Engineer: The target is single-stranded DNA-binding protein: MESKMKTFAEFQILGRIGKVREVGQTTRVSICANYAFKDRNGETKDKPYWNEITIWSDSARKYVRDYAKPGDLVSARGTLKQGSFEKEGEKVYTVDLNCDDFSILASAKTDKSDEETEAAPETEKKTAKRK

The starting design is a 94-residue minibinder: GELRERLRRLLEEVAAEHRELREEAERSPELDPEGVARRFRIMRDLAREGDFGQAESAMRGYVLLRERLGDEEAARRARRTLEEFERLYRRLLQ

In silico complex, binder last:
């Protein structure tokens, strides 16, 4: 009987959605986590940490498609892996954030201009209608 | 089944606490109280439809949110409920 230590590499993000985009059979979500820190002068600065996660499962993709909006407060957790590809003969390293758990925790605050934004479906209808 | 019913009851325990979070959101410029309430209703609806994986993810996020808001007592309660939910859900997946 062999005993092996289980290992892992995981990420966790609590932040606000920037963009949601579809890429092949995946959904990509950019999330901003803002960090406060003190610089060398002792002044507090905000530094936005942007990360893009990838959602693979059809049910999670549908959840995001149906409910997620820019600005929503979300939690994301999953596994991370360094990837790479070649560009012009050189390796370019990436970080793949493969999301296993995603949830929307609070909708972005709605202001009164959102009622005027409902006219945007007319623009979407024109775009969908032409092709 | 009986495991699914127990899972739904645990989810309702967390959902019942959403009233406290909604009240805190009324005092927070970063949270919209109705936006909080809407997301808990969606979580319950998903669990009723049998999507316990998404419900587990939502409960995990709720614990994290409570921790970041500094309400350690609420976070501890939610963590205990989440741990039981995770245990039962893993049994369901077997």
């Amino acid at each position: 009987m062999e005993s092996k230590m289980k290992t892992f590499a995981e990420f966790q993000i609590l932040g606000r959605i920037g963009k949601v985009r579809e890429v092949g059979q995946t959904t990509r979500v950019s999330i901003c986590a803002n960090y406060a820190f003190k610089d060398r002068n002792g002044e507090t600065k905000d530094k936005p940490y942007w990360n893009e996660i990838t959602i693979w499962s059809d049910s999670a993709r549908k959840y995001v498609r149906d409910y997620a909006k820019p600005g929503d407060l979300v939690s994301a957790r999953g596994t991370l892996k360094q990837g790479s590809f070649e560009k012009e003969g050189e390796k370019v390293y990436t970080v793949d954030l493969n999301c296993d758990d995603f949830s929307i925790l609070a909708s972005a605050k709605t202001d009164k201009s959102d009622e005027e934004t409902e006219a945007a479906p007319e623009t979407e209808k024109k775009t969908a209608k032409r092709k | 089944g009986e495991l699914r019913e127990r899972l739904r009851r645990l989810l309702e325990e967390v959902a019942a606490e959403h009233r406290e979070l909604r009240e805190e959101a009324e005092r927070s410029p970063e949270l919209d109280p109705e936006g909080v309430a809407r997301r808990f209703r969606i979580m319950r609806d998903l669990a009723r439809e049998g999507d316990f994986g998404q419900a587990e993810s939502a409960m995990r996020g709720y614990v994290l949110l409570r921790e970041r808001l500094g309400d350690e007592e609420a976070a501890r309660r939610a963590r205990r409920t989440l741990e039981e939910f995770e245990r039962l859900y893993r049994r369901l997946l077997q």

How does it sit?

Analyst: Its second and third helices lie against the target's strands and a neighbouring helix. From helix 2, Arg39 rests on target Ile104 and Leu105, Ile42 on target Tyr67, and Leu46 on target Tyr63. From helix 3, Gln54 meets target Tyr63 and hydrogen-bonds to the backbone of target Phe102, while Ser57 and Arg60 engage target Asp101. Binder Leu64, Leu65 and Arg68 cover a patch around target Leu14 and Leu105. All structures and outcomes here are computed, so each verdict comes from a prediction and not an assay.

Engineer: With that as the parent sequence, what does Arg39Asn+Gln54Trp+Ser57His do?

Analyst: Predicted binding is greatly reduced, and the mutant has no reliable placement on the target. Large rings replace the side chains that hydrogen-bonded to target Phe102 and Asp101, which may spoil a close polar fit, but the three effects cannot be separated.

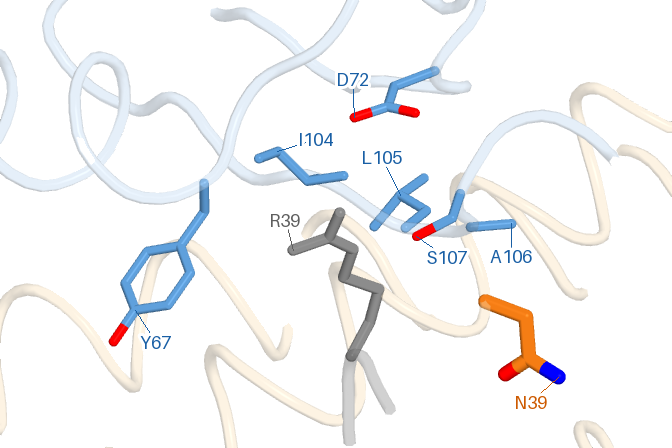
Arg39Asn laid onto the parent's pose near target Ile104 and Leu105, with the old side chain gray, the new one orange and target residues blue. Dashes in these pictures mark polar contacts in a single prediction; the description keeps to bonds found in a majority of the models.

Engineer: What about Leu64Val, in helix 3?

Analyst: Predicted binding is essentially unchanged. Leucine touches target Gln12 and Leu14, while the shorter valine keeps only Leu14, suggesting that the Gln12 contact adds little. The parent sequence keeps leucine.

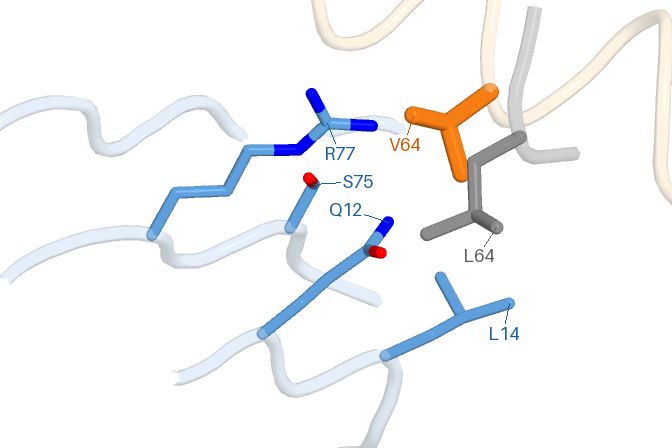
Leu64Val beside target Gln12 and Leu14.

Engineer: And Asp32Tyr+Gln54Asp+Ala58Ile?

Analyst: That mutant has sharply reduced predicted binding, with no dependable pose. Aspartate is shorter than Gln54 and lacks its amide hydrogen donor, while isoleucine may crowd target Ser103, which Ala58 only grazes. The loop contact with target Lys109 could also suffer.

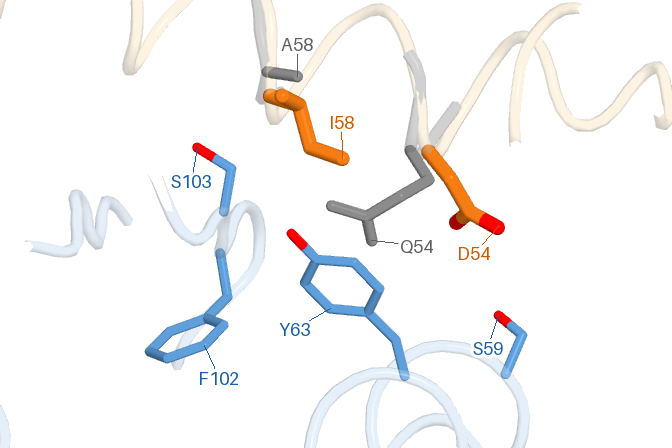
Gln54Asp+Ala58Ile laid onto the parent's pose near target Tyr63, Phe102 and Ser103.

Engineer: How does the loop substitution Pro29Leu fare?

Analyst: Predicted binding is reduced. Proline only brushes target Lys109, whereas the leucine's backbone hydrogen-bonds to target Arg16. However, binder Leu65 loses its contact with target Leu105, so the local gain may come at the cost of hydrophobic packing elsewhere.

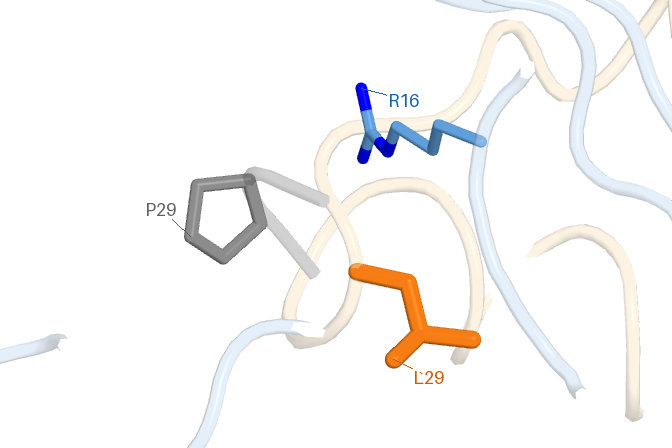
Pro29Leu near target Arg16, with the old binder laid onto the new pose.

Engineer: What happens with Arg39Trp+Gln54Tyr+Arg60Gln?

Analyst: Predicted binding is much reduced, and the docking becomes uncertain. Neutral glutamine cannot reproduce Arg60's salt bridge to target Asp101, and the aromatic rings may fit poorly where Arg39 and Gln54 lay. Any of these could contribute.

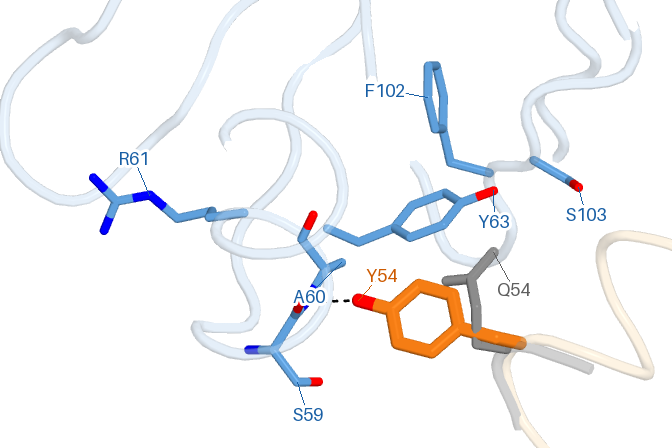
Gln54Tyr with target Tyr63, Phe102 and Ser103.

Engineer: Take Gly35Trp+Arg60Lys+Gly61Glu.

Analyst: It strongly reduces predicted binding and leaves no trustworthy pose. In the parent sequence, Gly35 skims target Ala106 and Ser107, and Gly61 skims target Ser75, Ser103 and Leu105. Lysine preserves the charge at 60, so crowding at the glycines is plausible, though unproven.

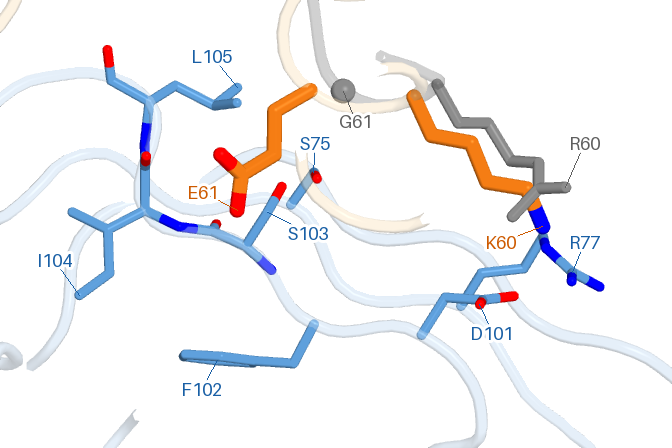
Arg60Lys+Gly61Glu laid onto the parent's pose near target Ser75, Asp101, Ser103 and Leu105.

Engineer: What does Ser57Thr+Gly61Met give?

Analyst: A large reduction in predicted binding, without a settled arrangement. Threonine keeps a hydroxyl but adds a branch where Ser57 bonds to target Asp101, and methionine puts a long side chain where glycine had none. Either might hold helix 3 away from the target's strands.

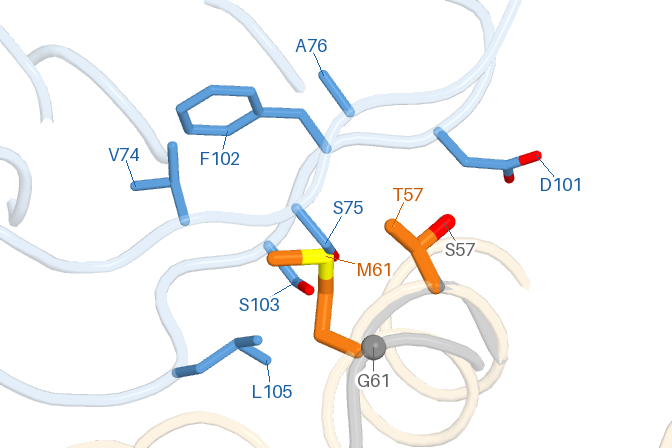
Ser57Thr+Gly61Met laid onto the parent's pose near target Ser75, Asp101 and Ser103.

Engineer: And Gly35Ala+Ile42Val+Gln54Asp?

Analyst: Predicted binding is heavily reduced, and the new contacts are too uncertain to read. The mutant adds a methyl at 35 and shortens the side chains that meet target Tyr67 and Tyr63. These modest changes may together disturb the seating of both helices.

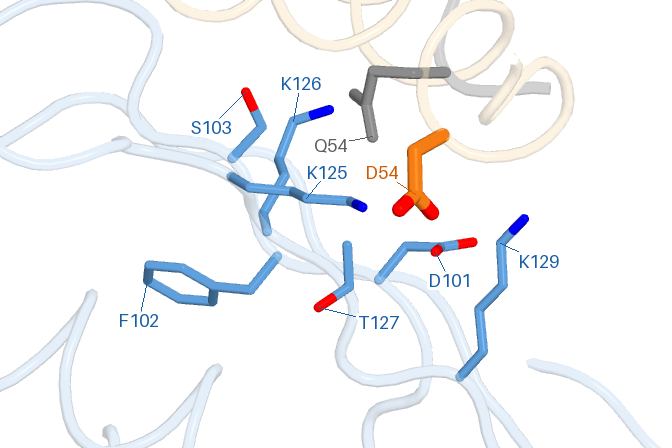
Gln54Asp with target Asp101, Phe102 and Ser103.

Engineer: How about Ile42Met+Leu64Tyr?

Analyst: This pair reduces predicted binding. Methionine keeps target Tyr67 and also reaches Tyr63, while the new tyrosine keeps target Leu14 and trades Gln12 for Leu105. The contacts do not explain the loss, but they show that reaching more hydrophobic residues need not help.

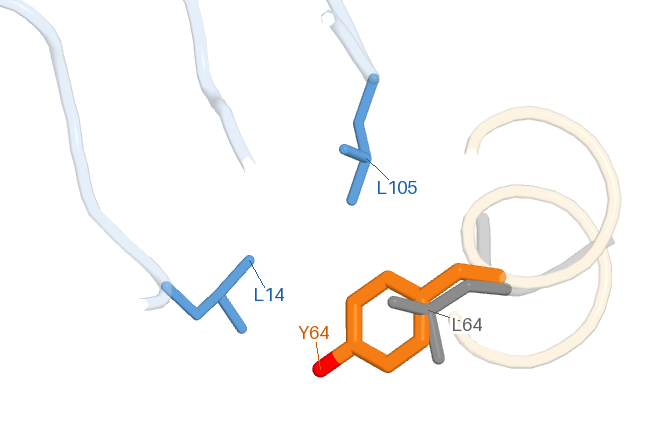
Leu64Tyr beside target Leu14 and Leu105, with the old binder laid onto the new pose.

Engineer: What comes of Gln54Ala+Ser57Thr+Leu64Val?

Analyst: Predicted binding is greatly reduced, and no clear pose emerges. Leu64Val alone is tolerated, so suspicion falls on the other two. Alanine cannot make glutamine's hydrogen bond to target Phe102, and threonine may sit awkwardly against target Asp101.

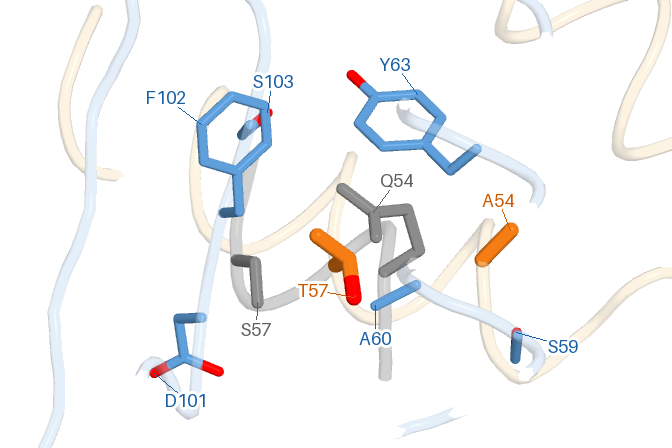
Gln54Ala+Ser57Thr with target Tyr63, Asp101 and Phe102.

Engineer: And Arg39Trp+Gln54Leu?

Analyst: Here predicted binding is reduced. Despite its size, tryptophan only grazes target Ile104, where arginine lay against both Ile104 and Leu105. Leucine touches target Ala60, giving up Tyr63 and the backbone bond to Phe102, which a hydrocarbon side chain cannot form. The starting design is still the parent sequence.

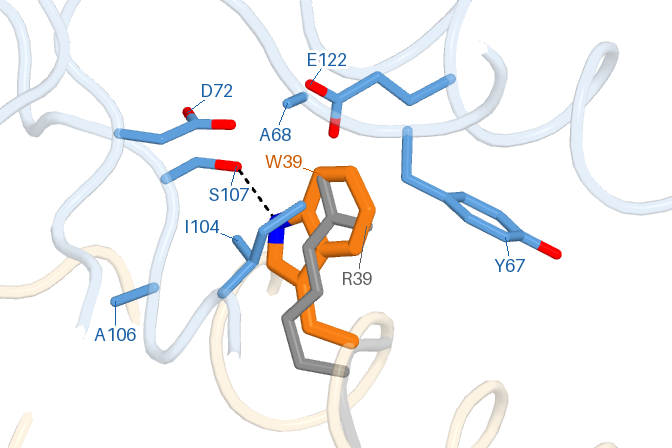
Arg39Trp near target Tyr67 and Ile104, with the old binder laid onto the new pose.

Engineer: What does Asp32Ser+Arg41Glu do?

Analyst: Predicted binding is improved, and this mutant becomes the parent sequence. In the loop, serine rests against target Lys109 just as aspartate did. Position 41, in helix 2, has no consistent target contact before or after. The contacts leave the gain unexplained, and neither substitution can take sole credit.

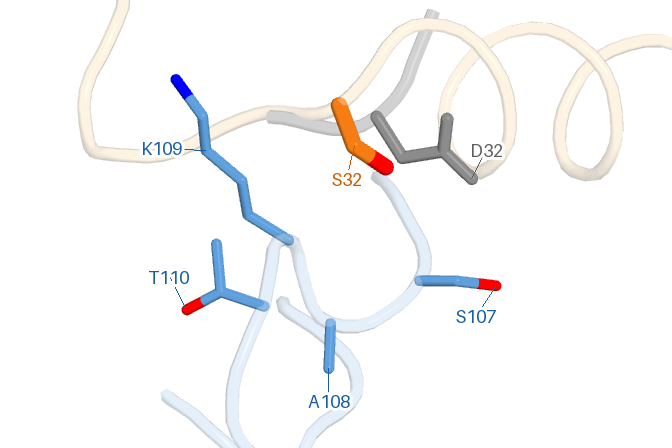
Asp32Ser beside target Ser107, Ala108 and Lys109.

Engineer: On that background, what about Arg39Ala?

Analyst: It greatly improves predicted binding and is carried forward. Alanine retains the contact with target Leu105. Binder Gly35 gains a backbone-to-backbone hydrogen bond with target Ser107, binder Arg38 settles against that same serine, and binder Ser57 gains packing against target Asp101.

Binder Arg38 also leaves the like charge of target Lys69, although its bond to the backbone of target Tyr67 is lost, as is one from binder Asp51 to target Ser59. The likely reading is that a small side chain lets helix 2 seat more snugly on this nonpolar patch.

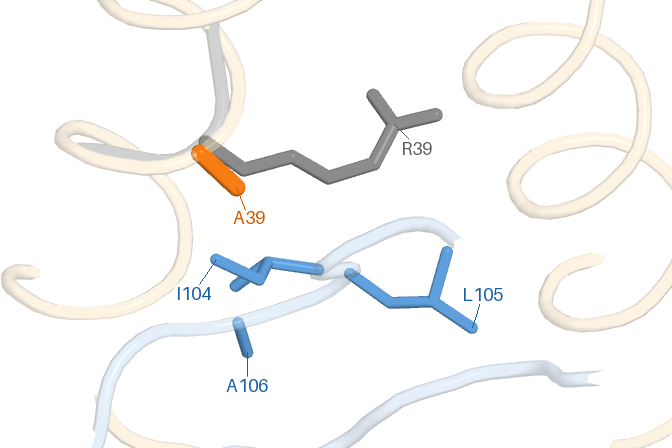
Arg39Ala near target Ile104, Leu105 and Ala106, with the old binder laid onto the new pose.

Engineer: How does Pro29Val+Glu56Arg compare?

Analyst: Predicted binding stays about the same, so neither is kept. Neither the loop position nor the helix 3 position holds a lasting contact with the target in parent or mutant, which may be why even a charge reversal makes little difference.

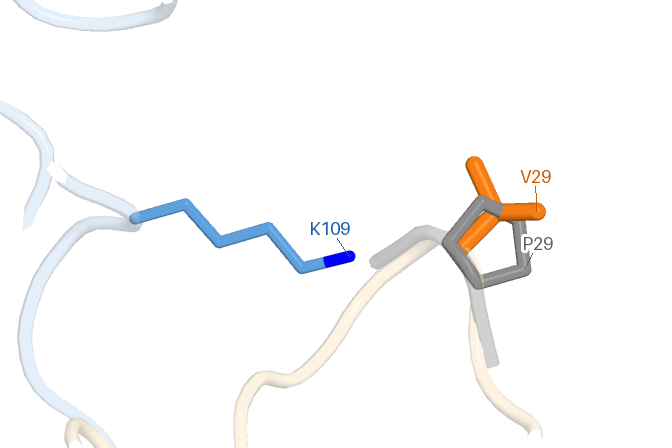
Pro29Val with target Lys109.

Engineer: And Gly50Ile+Gln54Glu?

Analyst: Predicted binding is sharply reduced. Loop position 50 has no stable target partner either way. Glutamate at 54 leaves target Tyr63 and Phe102 for target Ala60, bonding to its backbone. It resembles glutamine in shape but is charged and lacks the amide donor, which may explain the move. New hydrogen bonds from binder His18 to target Leu105 and from binder Asp45 to target Tyr67 do not compensate.

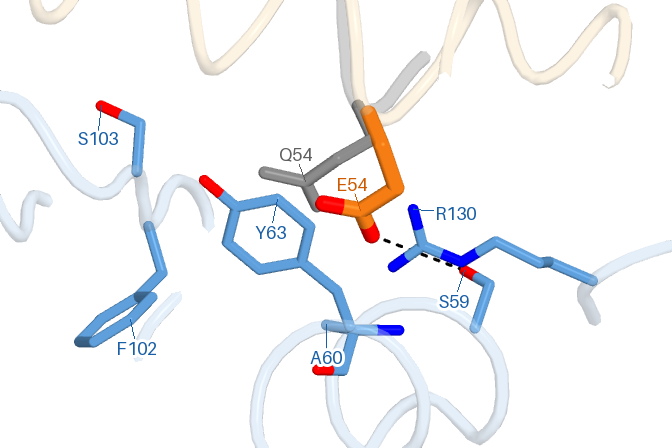
Gln54Glu with target Ala60, Tyr63 and Phe102.

Engineer: What is the effect of Leu31His+Arg68Ala?

Analyst: Much reduced predicted binding. Arg68 lies against target Leu14, which alanine hardly reaches. In the loop, Leu31 lightly touches target Arg16, Leu73 and Ala106, and histidine exchanges Leu73 for an equally faint touch on Lys109. Both substitutions may uncover nonpolar surface, since arginine's long stem can serve as hydrophobic packing.

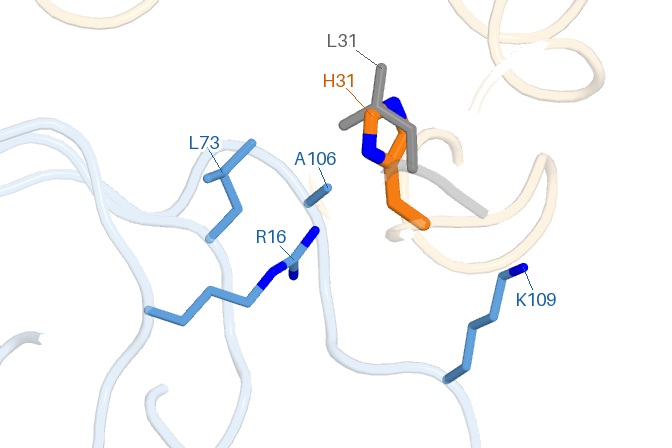
Leu31His among target Arg16, Leu73, Ala106 and Lys109.

Engineer: What about Ala39Gly+Glu41Ser+Gly50Ser?

Analyst: Predicted binding is improved, and all three enter the parent sequence. Glycine has less contact with target Leu105 than alanine had, and positions 41 and 50 still lack regular partners. Binder Arg38 regains its bond to the backbone of target Tyr67 and lies against target Lys69 despite their like charges. Extra room at 39 may allow this, but the substitutions are not isolated.

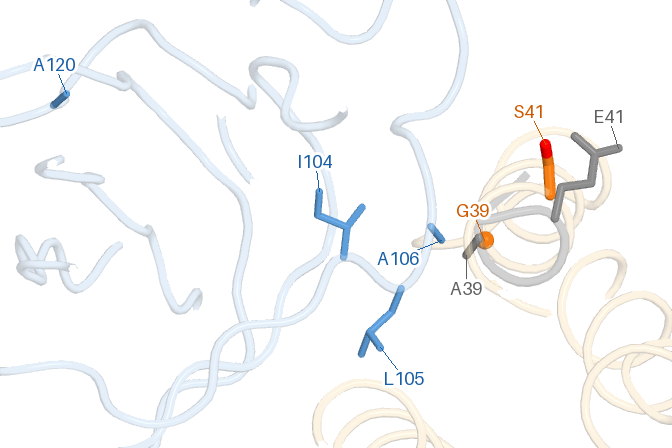
Ala39Gly+Glu41Ser with target Ile104, Leu105 and Ala106.

Engineer: And Asp45Asn, in helix 2?

Analyst: It leaves predicted binding effectively unchanged, and aspartate stays. Asparagine keeps the hydrogen bond to target Tyr67 but loses the packing there, so the charge seems dispensable. Elsewhere, binder His18 replaces binder Tyr62 in bonding to and covering target Leu105, and binder Arg60 adds packing against target Asp101.

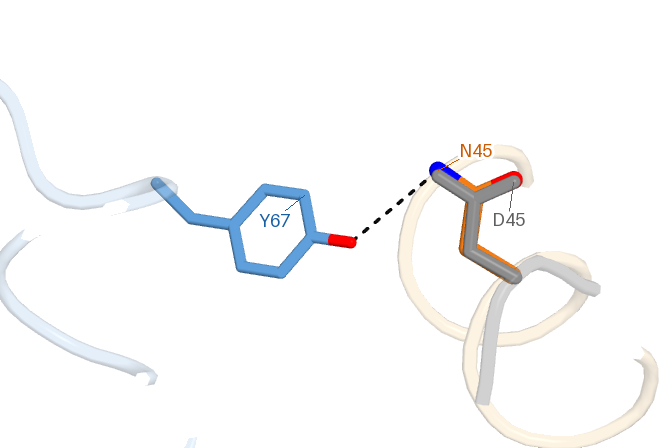
Asp45Asn beside target Tyr67, with the old binder laid onto the new pose.

Engineer: Which design is best overall?

Analyst: The one carrying Asp32Ser+Arg39Gly+Arg41Ser+Gly50Ser, with predicted binding greatly improved over the start and a confidently modelled interface. Its sequence is: GELRERLRRLLEEVAAEHRELREEAERSPELSPEGVARGFSIMRDLARESDFGQAESAMRGYVLLRERLGDEEAARRARRTLEEFERLYRRLLQ

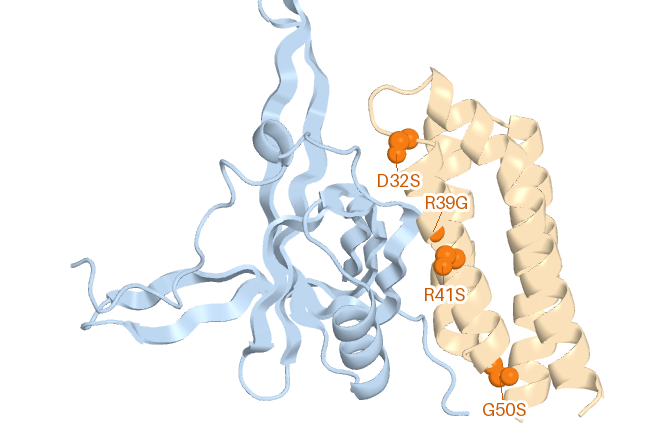
The whole final complex, with the target pale blue, the binder pale orange and side chains that differ from the start as orange spheres.

Engineer: What does this target want from a binder?

Analyst: The predictions favor a binder that lies close along target residues 101 to 107. The clearest preference is a small residue at binder position 39: alanine helps alone, and glycine belongs to a further improved mutant. They also favor keeping binder Gly35 and Gly61, though these are only replaced in combinations.

On the polar side, the favored design keeps Gln54 for the backbone of target Phe102, and Ser57 and Arg60 for target Asp101. Every mutant replacing one of these has reduced predicted binding, always with other substitutions present. Binder Arg38 adds a salt bridge to target Asp72, and either aspartate or asparagine at 45 can bond to target Tyr67.

Around these, binder Ile42 and Leu46 give hydrophobic cover to target Tyr67 and Tyr63, while binder Tyr62, Leu64, Leu65 and Arg68 cover the patch around target Leu14 and Leu105, with valine tolerated at 64. The predictions argue against adding bulk where the helices approach the strands, giving up the amide at 54, or stripping the cover from the target's leucines.